Biochemist: The target is the archaeal NusA-like transcription termination signal-binding factor: MEITGEDLKLINLFESVTGVIPSDMEAVEDGIVFLVDEANLGKAIGKKGANIQKLRTKLRKNVLVSKDGDDPEEFIRGFFNNIDILSFEIREAPGQKVAFIAVPDTQRGIAIGRAGIRVKAAKAFLKKKFGTDLMLKTRRVG

The starting antibody Fv is: VH: QITLKESGPTLVKPTQTLTLTCTFSGFSLSDAEVALSWIRQPPGKALEWLALIESYFDNDNNPSLKSRLTVTKDTSKNQVVLTMTNMDPVDTATYYCARSYYFWGFDYWGQGTLVTVSS VL: DIQMTQSPSSLSTSVGDRVTITCRASQGIYINLAWYQQKPGKAPKLLIYEASFLQSGVASRFSGSGSGTDFTFTISSLQPEDVATYFCQQYMSEPWTFGQGTKLEIK

Co-folded model of the target and the binder:
Amino acid sequence: MEITGEDLKLINLFESVTGVIPSDMEAVEDGIVFLVDEANLGKAIGKKGANIQKLRTKLRKNVLVSKDGDDPEEFIRGFFNNIDILSFEIREAPGQKVAFIAVPDTQRGIAIGRAGIRVKAAKAFLKKKFGTDLMLKTRRVG
Amino acid sequence: QITLKESGPTLVKPTQTLTLTCTFSGFSLSDAEVALSWIRQPPGKALEWLALIESYFDNDNNPSLKSRLTVTKDTSKNQVVLTMTNMDPVDTATYYCARSYYFWGFDYWGQGTLVTVSS
Amino acid sequence: DIQMTQSPSSLSTSVGDRVTITCRASQGIYINLAWYQQKPGKAPKLLIYEASFLQSGVASRFSGSGSGTDFTFTISSLQPEDVATYFCQQYMSEPWTFGQGTKLEIK
């Protein structure tokens, strides 16, 4: 985990609000995504999302909390928990590792997230954590 | 594929206790990002949120009905049960169970069941 | 409790017209607002959440905007299948509350 002084302030705020130390975070243009271990996910979200609402208020930005994972597939499936991953494949070429995922075309919006926050964070996390680029494709279902 | 279905009696007398069951599939209430709610709609009137059921916290009830509502869950059976005591004709409504993801509104609903409270 | 007030209560218009419905919260809810469509005898259907984000599988003629206390729902070109009651819902704080609805009809 790469930590800047700004990142440390965000991690401390997250802990002060939720009681959880995040395992990772990514700040993207229009929001911040924190990763937590699965056992702490409910605590981090808070009752009816109350902790996320407090964080949004304090940061004046959108905030998401998602599960962390130990390998690219586990991470992607946990991060996109509400999305059907129709296929997951890692392709490796000299100097480049790419994860290809396919989702239903009817779930494209959820995968991308508001202002692209979810897909941008997923790309950043995959690159940082696993040295892996992300290619998201849609498939027509039905 | 996510589905929800309400079941229970359609006619209840005043003062009796209503028990409704929501049976769902395609998701688990052990998922911390998912919650289930009971919501009712009196004929011709606005929807009213009754109760929320989630994995990490105790169930939560609408304060205006708090003493009359009990909600229990059985995650192994994919069922949630609403119990509402001391029914009154003003409680006549269609009762829904509905799923929320991440608290972002209710993305899946059961078909609803009309419960009539009458002598 | 946060009250959600919709306007208008009913609306009759023609196929192809632009439809606008407003929702006002009694206190700030940021973007914590959803819009639903409900046809007679049917369960509500989520159209929009987070004030402006279109739910998966929902037609692009539906849109939403706003933040804070004032929100707008728009159908860009009314279709016959859009005859329904439309209502908003806040999920900022307990209890979660709904607007009273706007009944949309075709003239």

Structural biologist: All the structures and binding effects we discuss are predicted, not measured.

Biochemist: With each chain numbered sequentially, H: and L: marking the antibody's heavy and light chains, and target residues unprefixed, what does H:Y102A do?

Structural biologist: H:Tyr102, in CDR-H3, rests against Ile52, Leu64 and Val65 and hydrogen-bonds to the Val65 backbone. The predicted effect is negative, so the start remains our reference, the best design so far. The variant cannot be placed reliably, but alanine presumably leaves this hydrophobic patch uncovered.

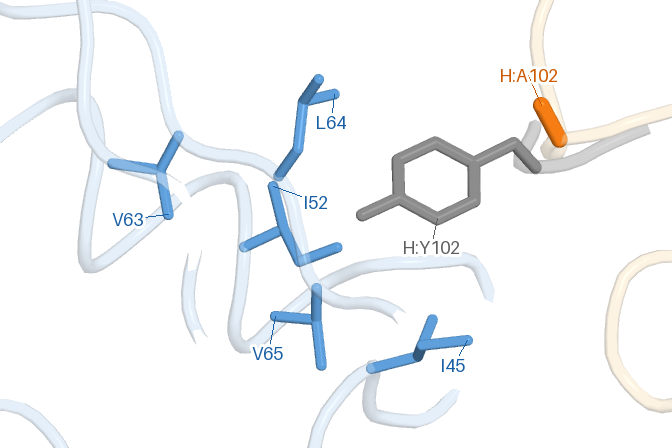
H:Y102A laid onto the earlier design's pose, with the old side chain gray, the new one orange, and target residues including Ile52, Leu64 and Val65 blue. These views use one predicted model apiece and draw its polar contacts as dashes; the description keeps to bonds found in a majority of the models.

Biochemist: What about H:F57Y, in CDR-H2?

Structural biologist: H:Phe57 lies against the loop residues Gly46 and Lys47. The mutation has a positive predicted effect and enters the reference. Tyrosine keeps both contacts, while H:Phe103 trades Ile52 and Arg56 for Ile45 and Lys48. A hydroxyl may suit the loop's polar backbone, though these contacts don't clearly explain the gain.

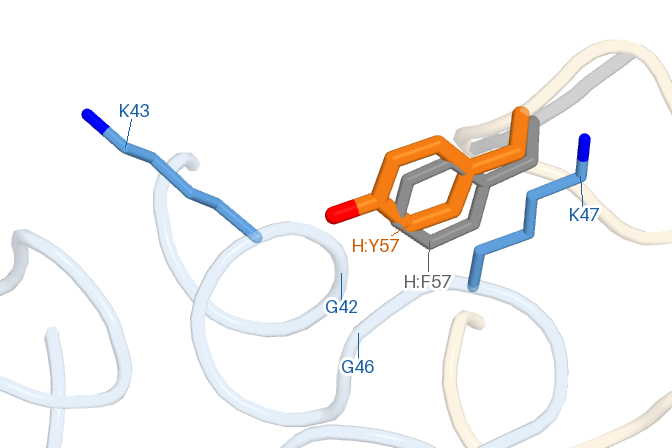
H:F57Y with target Gly42, Lys43, Gly46 and Lys47.

Biochemist: How does L:Y30R fare?

Structural biologist: L:Tyr30, in CDR-L1, leans on the helical residue Arg56. The predicted effect is strongly negative. No dependable structure emerges, but an arginine there would plausibly repel Arg56.

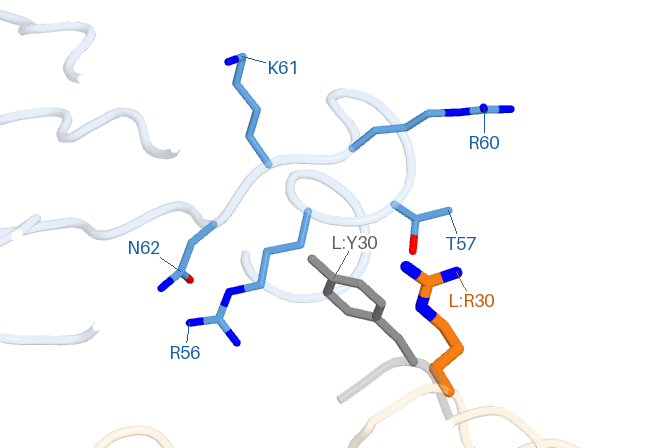
L:Y30R with target Arg56, Thr57, Arg60 and Lys61.

Biochemist: And H:Y57D?

Structural biologist: H:Tyr57 covers Gly46 and Lys47. Aspartate brings a large negative predicted effect and leaves the binding mode uncertain. Despite the nearby lysines, this spot seems to need a ring's broad surface more than a negative charge.

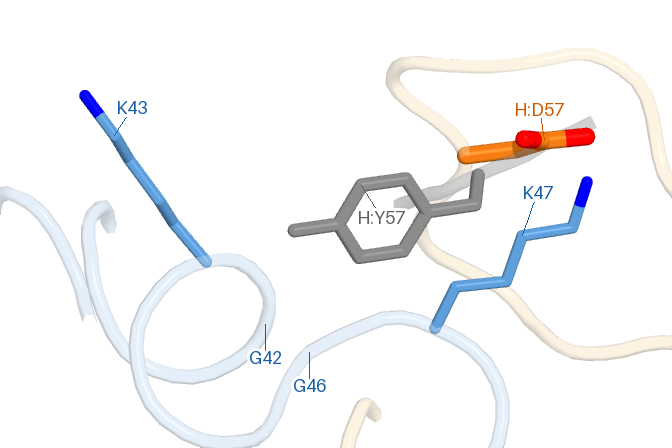
H:Y57D with target Lys43, Gly46 and Lys47.

Biochemist: What happens with H:Y102F + L:S56E?

Structural biologist: H:Tyr102 has its earlier contacts plus Ile45. L:Ser56, in CDR-L2, hydrogen-bonds to the Thr106 backbone and touches Ile110. Together their replacements have a strongly negative predicted effect, with no trustworthy pose. Both hydrogen bonds could be lost, but neither mutation can be blamed alone.

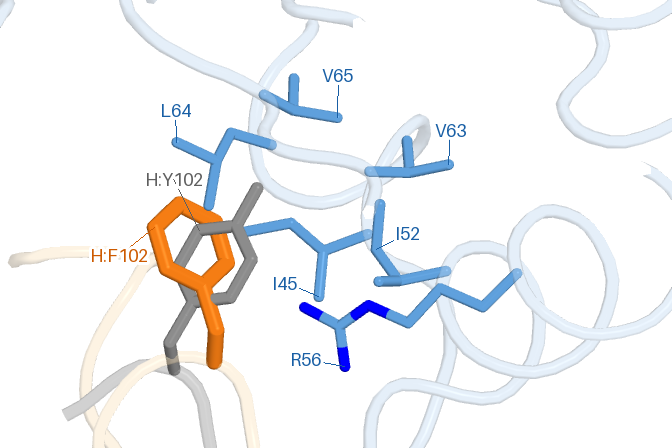
H:Y102F with target Ile45, Ile52, Leu64 and Val65.

Biochemist: What does H:D107T change?

Structural biologist: H:Asp107, in CDR-H3, only grazes Asn82. The predicted effect comes out negative. Threonine makes no lasting target contact, and H:Tyr102 loses Leu64, so the aspartate may help indirectly by shaping its own loop.

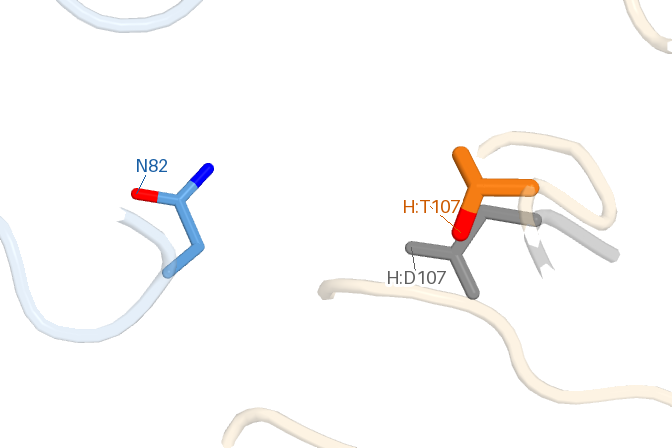
H:D107T with target Asn82.

Biochemist: And H:F103W, in the same loop?

Structural biologist: In the reference, H:Phe103 sits against Ile45, Lys48 and Gly49. Here the predicted effect is sharply negative. The new contacts are unresolved, but tryptophan's larger ring system may not fit.

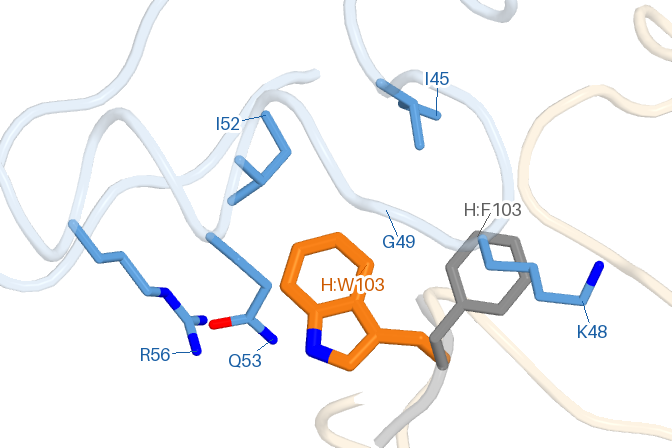
H:F103W with target Ile45, Lys48, Gly49 and Ile52.

Biochemist: How about L:S52D?

Structural biologist: L:Ser52, in CDR-L2, hydrogen-bonds to Arg114. The predicted effect is positive, making this the reference. Aspartate forms a salt bridge with Arg114, and adding charge attraction on a similarly short side chain probably explains the gain. Elsewhere, H:Phe103 regains Ile52 and leaves Ile45 and Lys48.

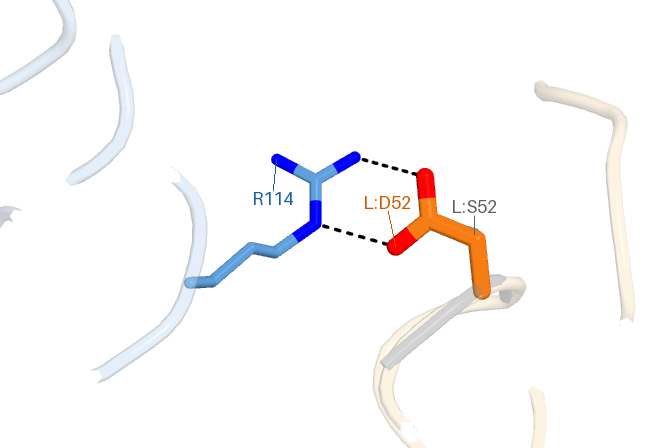
L:S52D with target Arg114.

Biochemist: What comes of L:I31E?

Structural biologist: L:Ile31, in CDR-L1, lies against that same Arg114. This trial gives a strongly negative predicted effect and no reliable geometry. Arginine also offers a surface for packing, which isoleucine may use better, and another acid might crowd the charges of L:Glu50 and L:Asp52.

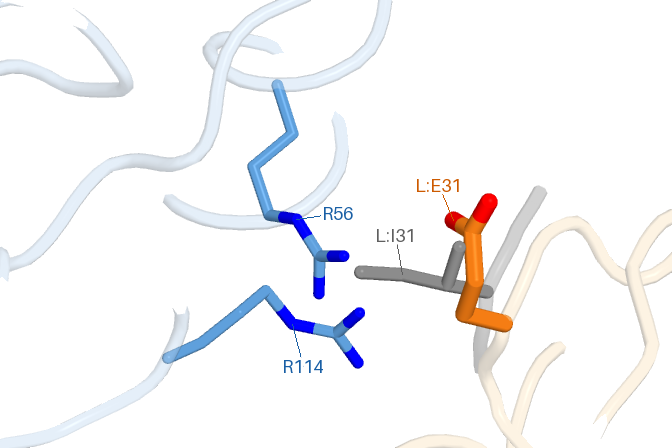
L:I31E with target Arg56 and Arg114.

Biochemist: What about H:E54W + H:Y57W, both in CDR-H2?

Structural biologist: H:Glu54 hydrogen-bonds to the Lys48 backbone. H:Tyr57 now bonds to the Lys43 backbone while covering Gly46 and Lys47. For the pair, the predicted effect is strongly negative, and the complex cannot be modelled with confidence. Added bulk or lost hydrogen bonds at either position could be responsible.

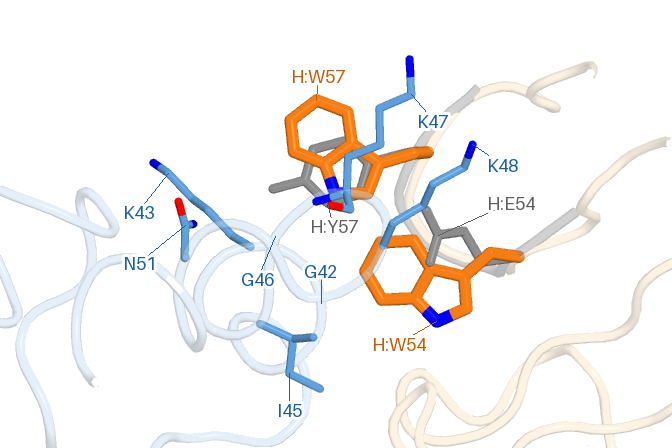
H:E54W + H:Y57W with target Lys43, Gly46, Lys47 and Lys48.

Biochemist: And H:E54D + H:W104E?

Structural biologist: H:Glu54 has that Lys48 backbone bond, and H:Trp104, in CDR-H3, meets Leu64 on a target strand. A large negative effect is predicted, without a settled pose. Aspartate may fall short of the backbone, and glutamate is a poor partner for leucine, but the trial cannot separate these explanations.

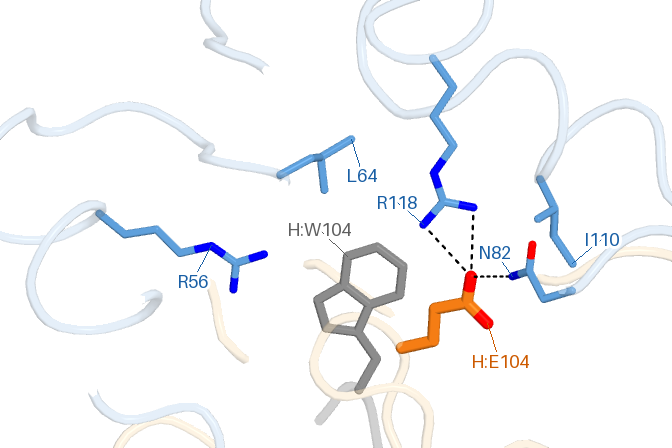
H:W104E with target Arg56, Leu64, Asn82 and Ile110.

Biochemist: How does H:L52W + L:E94G turn out?

Structural biologist: H:Leu52 in CDR-H2 and L:Glu94 in CDR-L3 both touch Lys48, the glutamate also forming a salt bridge. The predicted effect is strongly positive, and both mutations join the reference. H:Trp52 lies against Lys48, the L:Gly94 backbone hydrogen-bonds to that lysine, and H:Phe103 picks up Gln53. A broad ring along the lysine, with glycine making room, may outweigh the lost salt bridge, though the credit belongs to the pair.

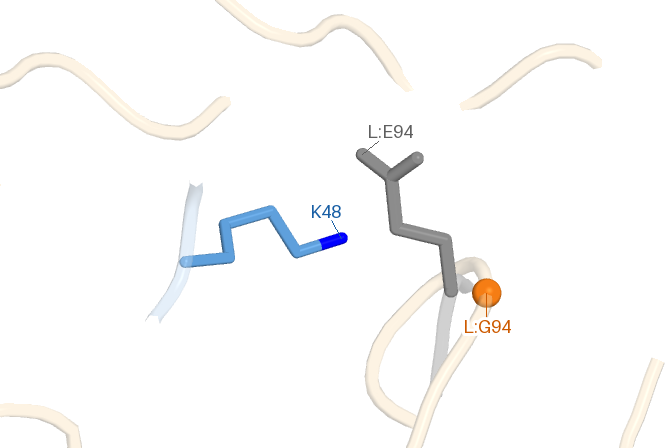
L:E94G with target Lys48.

Biochemist: What does L:F53K do?

Structural biologist: L:Phe53, in CDR-L2, spans Gly109, Ile110, Gly113 and Arg114. Its replacement has a strongly negative predicted effect. Lysine keeps only Gly113 and Arg114. Elsewhere, Lys48 loses its contact with H:Trp49 and its bond to L:Gly94, and H:Tyr102 loses Ile52. A flat ring probably suits this glycine-rich surface better than a flexible cation beside an arginine.

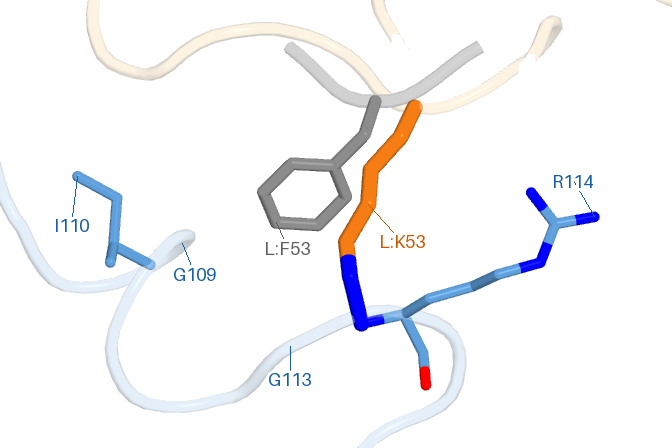
L:F53K with target Gly109, Ile110, Gly113 and Arg114.

Biochemist: And H:D60G + L:S56R?

Structural biologist: H:Asp60, in CDR-H2, touches Lys47 and Lys48 and forms a salt bridge with the latter, while L:Ser56 bonds to the Thr106 backbone. Overall the predicted effect is negative. Glycine merely brushes Lys47, and arginine reaches Ile110 and bonds to the Asn82 backbone. L:Glu50 gains a backbone hydrogen bond to Arg114, but L:Gly94 loses its bond to Lys48. A looser hold on Lys48 is a plausible cause, though neither mutation is isolated.

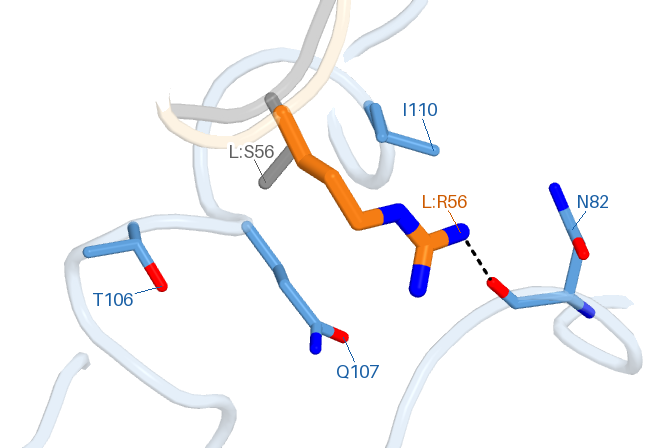
L:S56R with target Asn82, Thr106 and Ile110.

Biochemist: What happens with L:I31S + L:S56L?

Structural biologist: L:Ile31 rests on Arg114, and L:Ser56 has its Thr106 bond. The combination has a negative predicted effect. L:Ser31 scarcely reaches Arg114, and leucine touches Thr106 and Gln107 without the hydrogen bond. L:Glu50 gains its backbone bond to Arg114, but L:Tyr30 slips from Arg56 to Thr57, and the bonds from L:Asn32 to Arg56 and H:Arg99 to Asn82 disappear. Either mutation could drive these shifts.

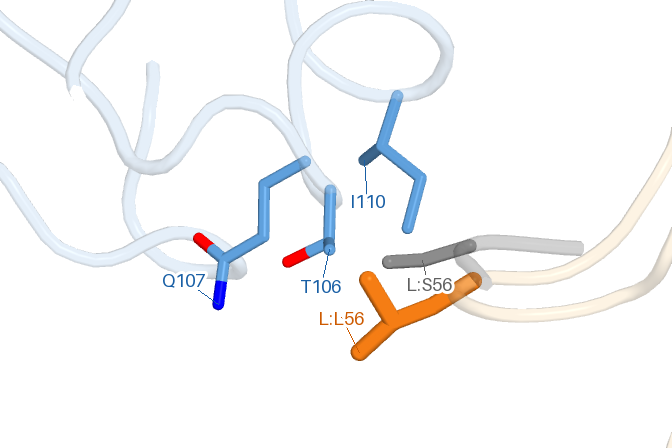
L:S56L with target Thr106, Gln107 and Ile110.

Biochemist: How about H:Y56A?

Structural biologist: H:Tyr56, in CDR-H2, covers Gly42 and Lys43 on a target helix. With alanine, the predicted effect is negative. It touches only Gly42, while H:Tyr57 loses its hold on Lys43 and H:Arg99 its bond to Asn82. The ring likely both covers the helix and steadies its neighbour.

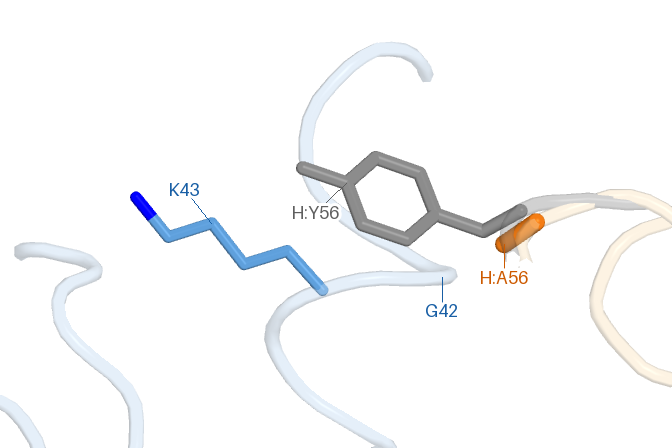
H:Y56A with target Gly42 and Lys43.

Biochemist: Which design is best overall?

Structural biologist: The one carrying H:L52W + H:F57Y + L:S52D + L:E94G. Relative to the start, the predicted effect is strongly positive, and the interface is modelled with confidence.

Its sequence is: VH: QITLKESGPTLVKPTQTLTLTCTFSGFSLSDAEVALSWIRQPPGKALEWLAWIESYYDNDNNPSLKSRLTVTKDTSKNQVVLTMTNMDPVDTATYYCARSYYFWGFDYWGQGTLVTVSS VL: DIQMTQSPSSLSTSVGDRVTITCRASQGIYINLAWYQQKPGKAPKLLIYEADFLQSGVASRFSGSGSGTDFTFTISSLQPEDVATYFCQQYMSGPWTFGQGTKLEIK

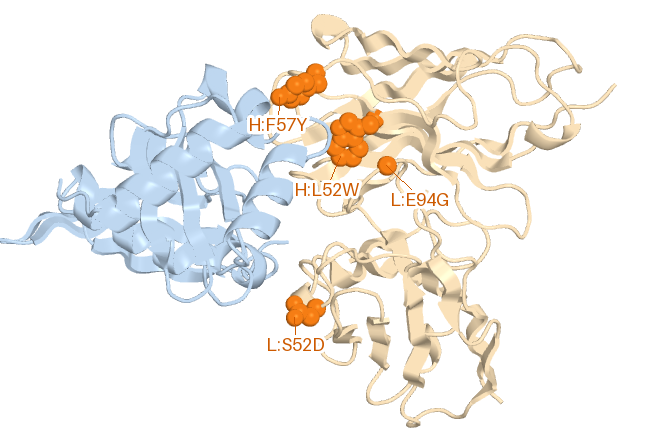
The final complex, with the target pale blue, the binder pale orange and side chains that differ from the start as orange spheres.

Biochemist: So what does this target want from a binder?

Structural biologist: The predictions favor surrounding Lys48 with the rings of H:Trp49, H:Trp52 and L:Trp96, the acids H:Glu54 and H:Asp60, and the backbone of L:Gly94. They favor aromatics on the glycine-rich and hydrophobic surfaces: H:Tyr56 and H:Tyr57 along Gly42 to Lys47, H:Tyr102, H:Phe103 and H:Trp104 around Ile52, Leu64 and Val65, and L:Phe53 over Gly109 and Gly113. Arg114 is best served by short, acidic L:Asp52 alongside nonpolar L:Ile31, and Arg56 by L:Tyr30, with L:Asn32 and L:Glu50 supplying polar contacts.

They disfavor positive charge beside those arginines, stripping away the interface rings, enlarging H:Phe103, and trading a packing residue for an acid just because a basic residue is near. They also favor keeping H:Asp107 and, on the weaker evidence of paired mutations, L:Ser56.